# Heavy- and light-chain mutations in an antibody Fv against polynucleotide kinase

Target, polynucleotide kinase from Straboviridae: MIDNVPIVCAFPGTGKSYATEQFLKYGIKVSDSDSSNFDKSEFPQNYIKHLKEMRYKQTLTFASSHKVVREALLKEKVPFYVVVPDISLKDEYLKRYKQRGSNESFIKLISDNFETWINEIIDDGNKGLYSVVVLKNKEDTIFSKLSKYYIF

Starting Fv, numbered sequentially along each chain: VH: QVQLQQSGPRLVRPSQTLSLTCAISGDSISKSGVWWSWIRQSPSRGLEWLGRTSLRAPGRNKYAVSVESRITVNPDTSRNQFTLQLNSVTPEDTALYYCARLQKVEGMDYGFEYWGQGTLVTVSS VL: QSALTQPASVSGSPGQSITISCTGTSSDVENLDGVHWYQQHPDKAPKVLLPEVSIRASGVSSRFSGSKSGNTASLTISGLQAEDQADYHCQSAIEGLGTVFGGGTKLTVL

Structure prediction before any mutation:
Amino acid sequence: MIDNVPIVCAFPGTGKSYATEQFLKYGIKVSDSDSSNFDKSEFPQNYIKHLKEMRYKQTLTFASSHKVVREALLKEKVPFYVVVPDISLKDEYLKRYKQRGSNESFIKLISDNFETWINEIIDDGNKGLYSVVVLKNKEDTIFSKLSKYYIF
Amino acid sequence: QVQLQQSGPRLVRPSQTLSLTCAISGDSISKSGVWWSWIRQSPSRGLEWLGRTSLRAPGRNKYAVSVESRITVNPDTSRNQFTLQLNSVTPEDTALYYCARLQKVEGMDYGFEYWGQGTLVTVSS
Amino acid sequence: QSALTQPASVSGSPGQSITISCTGTSSDVENLDGVHWYQQHPDKAPKVLLPEVSIRASGVSSRFSGSKSGNTASLTISGLQAEDQADYHCQSAIEGLGTVFGGGTKLTVL
Repeated sequence: MIDNVPIVCAFPGTGKSYATEQFLKYGIKVSDSDSSNFDKSEFPQNYIKHLKEMRYKQTLTFASSHKVVREALLKEKVPFYVVVPDISLKDEYLKRYKQRGSNESFIKLISDNFETWINEIIDDGNKGLYSVVVLKNKEDTIFSKLSKYYIF
Repeated sequence: QVQLQQSGPRLVRPSQTLSLTCAISGDSISKSGVWWSWIRQSPSRGLEWLGRTSLRAPGRNKYAVSVESRITVNPDTSRNQFTLQLNSVTPEDTALYYCARLQKVEGMDYGFEYWGQGTLVTVSS
Repeated sequence: QSALTQPASVSGSPGQSITISCTGTSSDVENLDGVHWYQQHPDKAPKVLLPEVSIRASGVSSRFSGSKSGNTASLTISGLQAEDQADYHCQSAIEGLGTVFGGGTKLTVL
């Protein structure tokens, strides 16, 4: 079997779009696979199919960190890891969402669930279900953590 | 502020084509995570989703089975608008027609947060 | 006929709590993830209340809450007020059908 690049599931605000832009500048084949563009009536199976296609094409793929996606990736035995901020960064991440002009309902939802969702992902990692990368500092992004594995 | 402004005729004769336009302001038709729909409402059927377009989604368009042989939804990026065309109308197509935007952000589905003002279309000879 | 079934009407007195159900009518909807609730006053477009079962849209009172069990989603309005008199619609994304609205429920405040 050809050795494929793992899917990188990323918590909102960790810099998927920026990382995509930067990796493309360095000639890395990359996709920012936004789950928001997949029809809900066929989700998550339509999304998992897409992610499998990207891996087959040897594309570094940034994906949703949502629970239903993580569960489907585990069920389908698709290699992935998850990037999350440390829970201490909550105020910094809420600031990012506001500065981007994110919907108030989204900001409230993520504010109410920030710790719970991140702790659930970390707990999954502690159980060995998949690897978890925790961004410890406000300067840390997907790109700053991953660029050394693909570029430098 | 996102606003959806509808236009089009309010009276259509049977067997003709119903055409409505939804002009978008305060947002881009090409925005990631947005899904542009036509929805109609009548006393007998309630709210009925007819179809949608998304410029970022695989396959772009999807239509309700009940109208899929007669419906076309066309985006127009240059005018930032989208249209409904419903062919071969009958009096059963008489309804209040809405355009609406459904938004998803980071996988979160916010539903139809923005609606046009509605256009009451009567199909009558 | 809709794949989502709602009661045609419900009623309650001011201060009471009422619940409006939305039930899938086929096995492919028995886990109604992502059910949305809309409020519609006369001569107005629907207004989203609860996206994703229980999440309140911006500006929506905490008197509105949602839950789900199996193939039934429920909208609960506590502390019923006169202005809550409206039509209420559920909506979901259903495999094979796309977007589906329930038949709607007329709430009368007595």

All structures and affinities here were predicted, and none was measured by experiment.

## Step 1: heavy W35Y

Heavy Trp35, in CDR-H1, hydrogen-bonded to the backbone of target Ser36 and lay against target Asn37, Phe38 and Asp39. With tyrosine, predicted affinity was far lower than for the start. No reliable pose emerged; the smaller ring probably covered this loop less well.

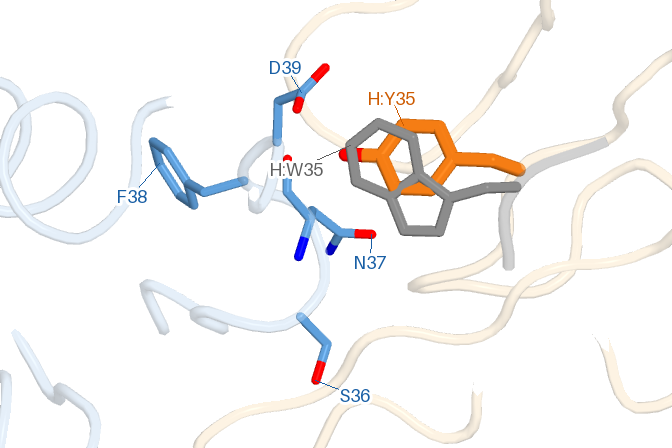
Heavy W35Y overlaid on the earlier pose near target Ser36 to Asp39, with the old side chain gray, the new one orange and target residues blue. Each close-up shows one of several predicted models, with close polar atoms joined by dashes; some don't hold up in repeat predictions, and the text doesn't count them.

## Step 2: heavy W35R

Arginine replaced the same tryptophan, which spanned target Ser36 to Asp39. Predicted affinity was much lower, and the complex could not be modelled confidently. A flexible, charged side chain was presumably a poor substitute for the broad indole.

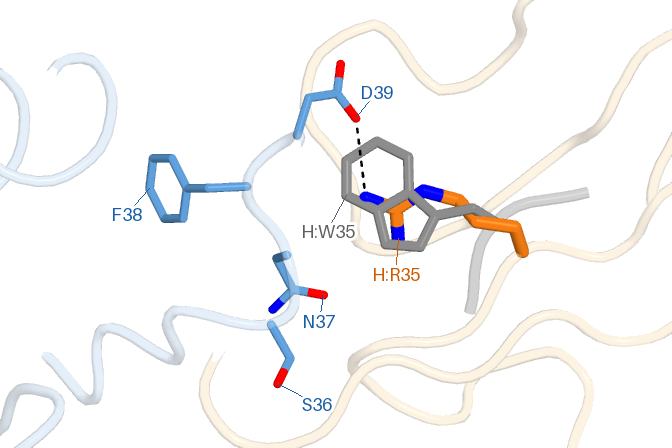
Heavy W35R beside target Ser36, Asn37, Phe38 and Asp39.

## Step 3: heavy G33Q

Heavy Gly33, in CDR-H1, hydrogen-bonded through its backbone to target Asn37. Glutamine gave far lower predicted affinity and no dependable pose. A side chain here may have crowded the target or distorted the heavy-chain loop.

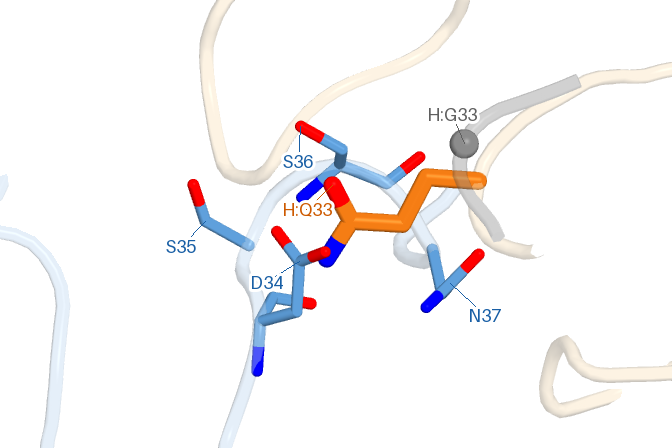
Heavy G33Q overlaid on the earlier pose, with target Asp34 to Asn37.

## Step 4: heavy K104Y

Heavy Lys104, in CDR-H3, touched target Ser36 and hydrogen-bonded to it and to the target Phe38 backbone. Tyrosine left predicted affinity about the same and was not kept. It retained Ser36 but traded Phe38 for packing and a hydrogen bond at target Lys40, which heavy Gly107 also engaged. Lost salt bridges, from heavy Glu106 to target Lys16 and heavy Asp109 to target Lys40, may have offset these gains.

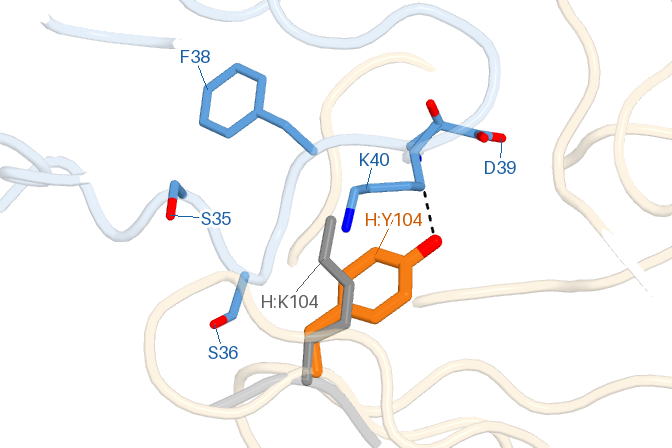
Heavy K104Y with target Ser36, Phe38 and Lys40.

## Step 5: heavy R52S

Heavy Arg52, in CDR-H2, formed a salt bridge with target Asp39. Predicted affinity was far lower with serine. The pose was uncertain, but a short, neutral residue likely could not replace that charge pairing.

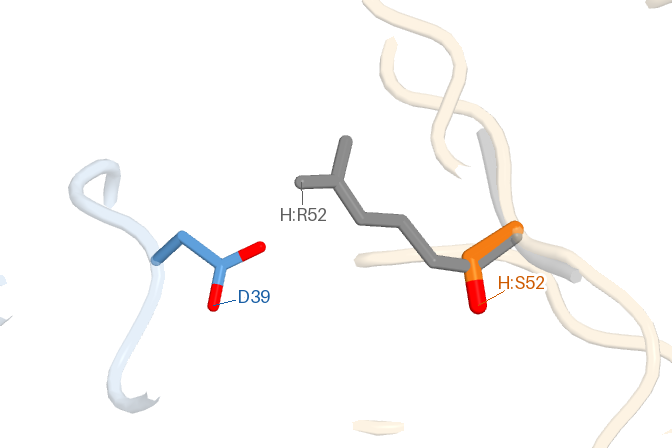
Heavy R52S overlaid on the earlier pose, with target Asp39.

## Step 6: heavy Y110E

Heavy Tyr110, in CDR-H3, rested against target Phe106. Glutamate lowered predicted affinity sharply, leaving no trustworthy pose. Putting a charge in place of a ring beside a hydrophobic residue was the probable cost.

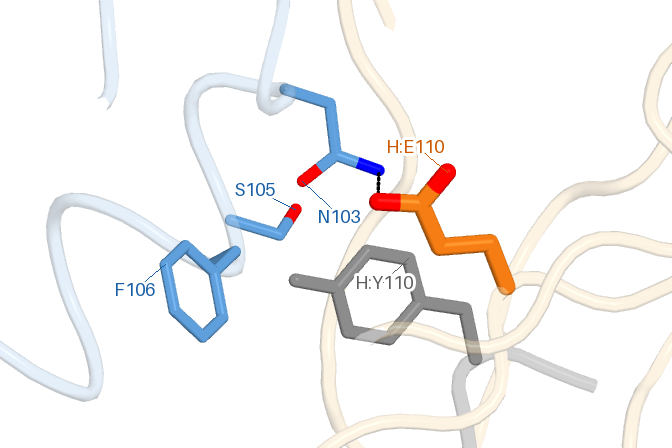
Heavy Y110E near target Asn103, Ser105 and Phe106.

## Step 7: light D33F

Light Asp33, in CDR-L1, only grazed target Lys40. Predicted affinity hardly moved with phenylalanine, so aspartate stayed. The ring packed against Lys40, perhaps just compensating for the removal of a nearby negative charge.

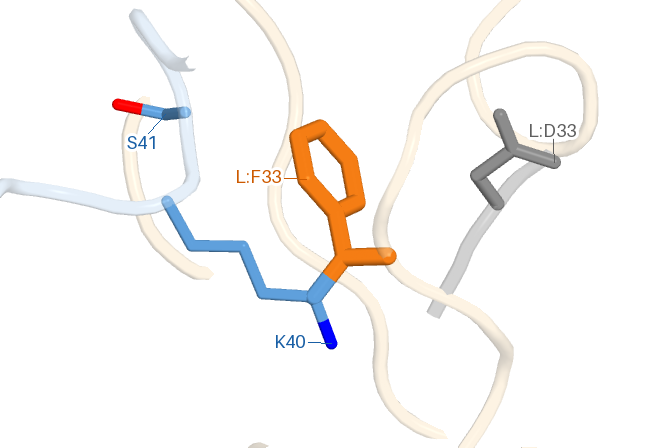
Light D33F beside target Lys40 and Ser41.

## Step 8: heavy G33E

Glutamate replaced heavy Gly33, whose backbone bonded to target Asn37. Predicted affinity was far lower, and the start remained the running best. As with glutamine, no convincing pose formed, suggesting a problem of space or backbone shape more than charge.

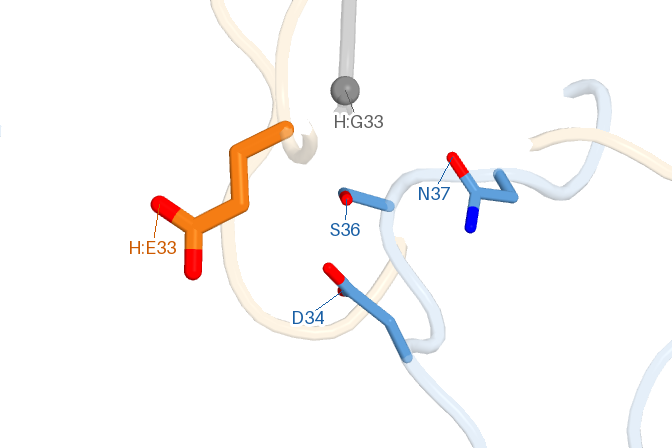
Heavy G33E with target Asp34, Ser36 and Asn37.

## Step 9: heavy E113S

Heavy Glu113, in CDR-H3, hydrogen-bonded to target Asn103. Serine gave higher predicted affinity, and this variant became the running best. Ser113 made no lasting target contact, but the backbone of light Arg56 gained a hydrogen bond to target Ser105. The smaller, neutral residue may have let that target helix settle against the light chain.

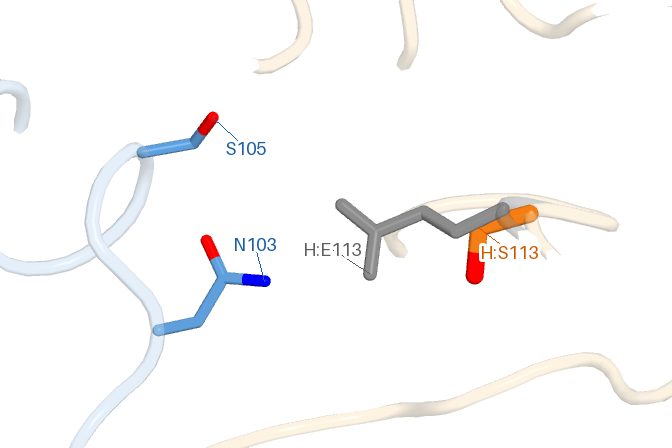
Heavy E113S near target Asn103 and Ser105.

## Step 10: light E95K

Light Glu95, in CDR-L3, made only marginal contact with target Ser41. Predicted affinity was higher with lysine, which was carried forward. Lys95 merely brushed target Ser41 and Glu42, but the light Gly96 backbone now bonded to Glu42, and heavy Val105 regained packing against target Phe106. Reversing the charge plausibly relieved repulsion from Glu42.

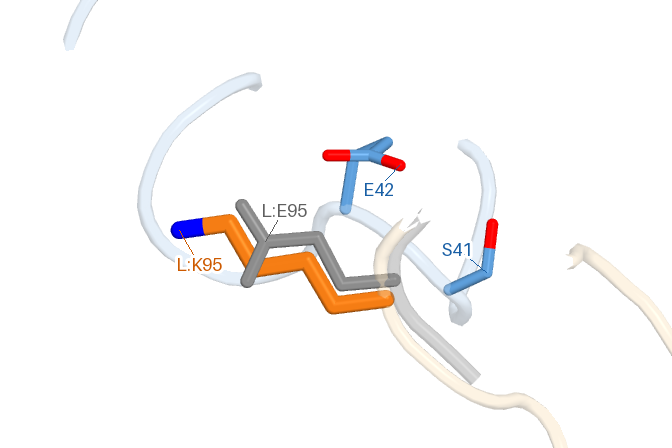
Light E95K beside target Ser41 and Glu42.

## Step 11: heavy Y110F

In the running best, heavy Tyr110 lay against target Ser105 and Phe106. Phenylalanine raised predicted affinity and was retained. Both contacts persisted, while heavy Lys62 gained a salt bridge to target Asp39, heavy Gln103 a hydrogen bond to target Asn103, and heavy Met108 packing with target Trp117. Together with step 6, this suggested that the ring mattered and fitted better without its hydroxyl.

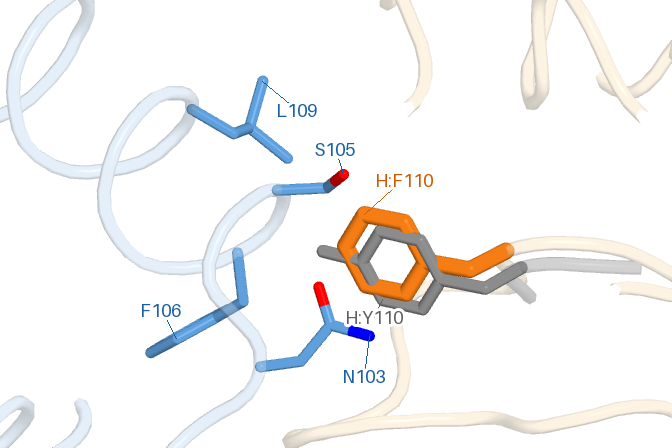
Heavy Y110F with target Asn103, Ser105, Phe106 and Leu109.

## Step 12: heavy K104R

Heavy Lys104 leaned on target Ser36 and hydrogen-bonded to the target Phe38 backbone. With arginine, predicted affinity was essentially unchanged, and lysine stayed. Arginine reproduced both contacts, which probably explained the tolerance, although hydrogen bonds from heavy Gln103, light Gly34 and light Ser58 to the target disappeared.

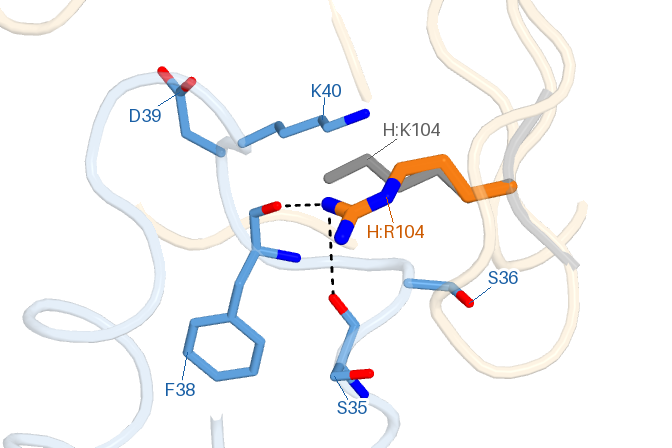
Heavy K104R near target Ser36, Phe38 and Lys40.

## Step 13: light S58N

Light Ser58, in CDR-L2, made a backbone hydrogen bond to target Ser105. Asparagine yielded similar predicted affinity and was not adopted. It bonded to target Glu104 instead, apparently an even exchange.

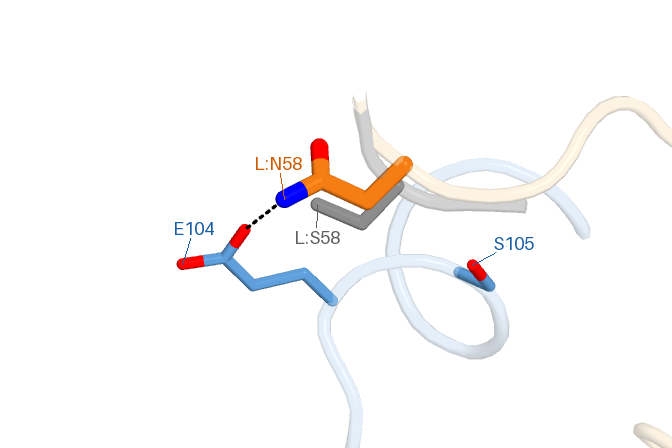
Light S58N beside target Glu104 and Ser105.

## Step 14: heavy W35Y

Heavy Trp35 still bonded to the target Ser36 backbone and covered target Asn37, Phe38 and Asp39. Tyrosine made predicted affinity far lower than that of the running best. This time a pose formed, with Tyr35 bonding to the backbones of Ser36 and Phe38 but packing only against Asn37. Heavy Gln103 also lost its bond to target Asn103. Added hydrogen bonding seemingly could not replace the indole's surface.

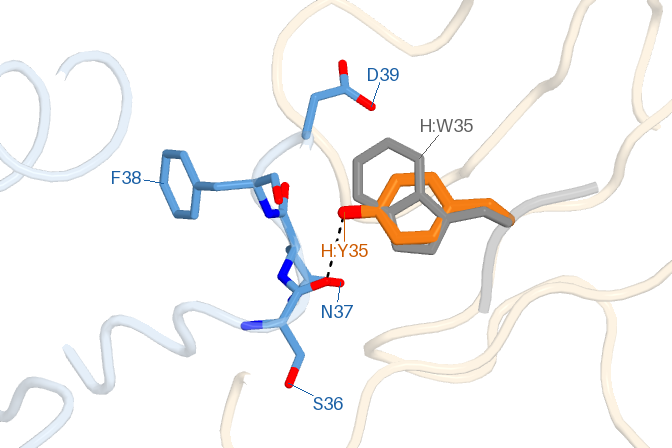
Heavy W35Y with target Ser36, Asn37, Phe38 and Asp39.

## Step 15: light I94L

Light Ile94, in CDR-L3, scarcely reached target Ser41. Predicted affinity held roughly level with leucine, and the running best stood. Leucine was equally peripheral, so the altered branching likely mattered little.

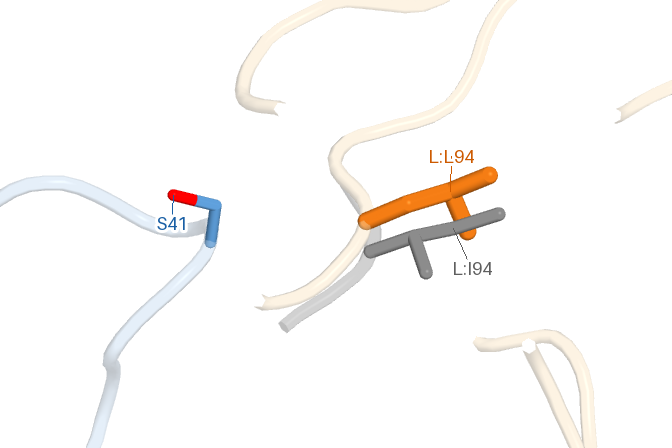
Light I94L near target Ser41.

## Step 16: heavy M108D

Heavy Met108, in CDR-H3, nestled against target His66, Leu109 and Trp117. Aspartate brought lower predicted affinity and was not kept. It touched only Leu109, and light Ser58 lost its bond to target Ser105. A short, charged side chain was probably ill suited to this largely nonpolar patch.

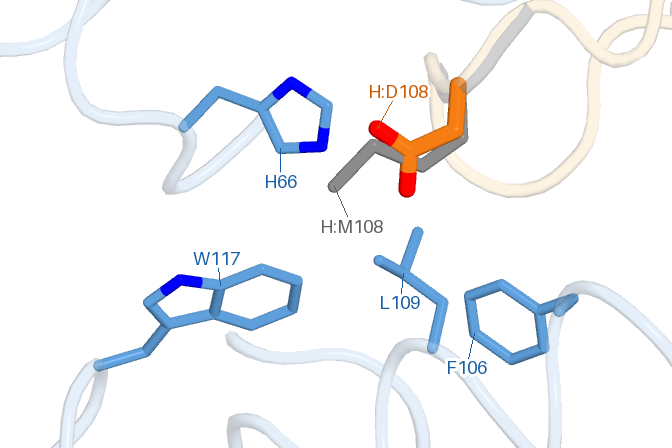
Heavy M108D with target His66, Phe106, Leu109 and Trp117.

## Heavy E113S, heavy Y110F and light E95K together

The best-ranked design carried these three mutations. Its predicted affinity was far higher than that of the start, and its interface was modelled with confidence.

Final Fv: VH: QVQLQQSGPRLVRPSQTLSLTCAISGDSISKSGVWWSWIRQSPSRGLEWLGRTSLRAPGRNKYAVSVESRITVNPDTSRNQFTLQLNSVTPEDTALYYCARLQKVEGMDFGFSYWGQGTLVTVSS VL: QSALTQPASVSGSPGQSITISCTGTSSDVENLDGVHWYQQHPDKAPKVLLPEVSIRASGVSSRFSGSKSGNTASLTISGLQAEDQADYHCQSAIKGLGTVFGGGTKLTVL

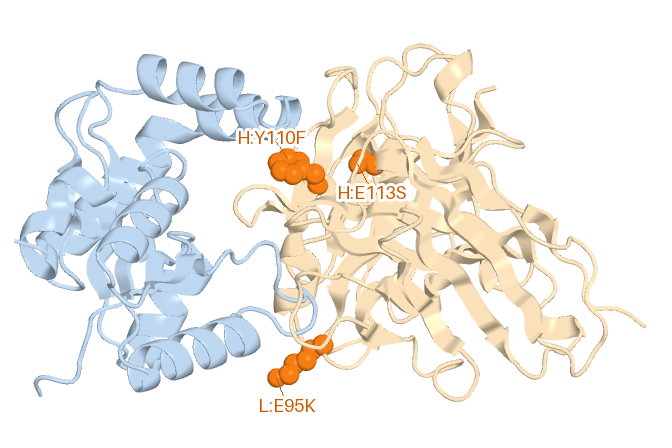
The final complex, with the target pale blue, the Fv pale orange and side chains that differ from the start as orange spheres.

## What the predictions favored

Along the target loop from Asp34 to Glu42, the predictions favored glycine at heavy 33, tryptophan's broad ring at heavy 35, and arginine at heavy 52 opposite target Asp39. Complementary charges continued along this loop: heavy Asp109 and light Glu52 paired with target Lys40, though neither was varied, and lysine was preferred to glutamate at light 95 near target Glu42.

Around target Phe106, Leu109 and Trp117, they favored nonpolar side chains, with phenylalanine at heavy 110 and methionine at heavy 108. Small, neutral serine suited heavy 113 even without a steady contact. Heavy 104 and light 33, 58 and 94 tolerated the replacements tried, without gain.

The changes to avoid for predicted affinity were long side chains at heavy 33, replacement of heavy Trp35, loss of the heavy Arg52 salt bridge, and acidic residues at heavy 108 or 110.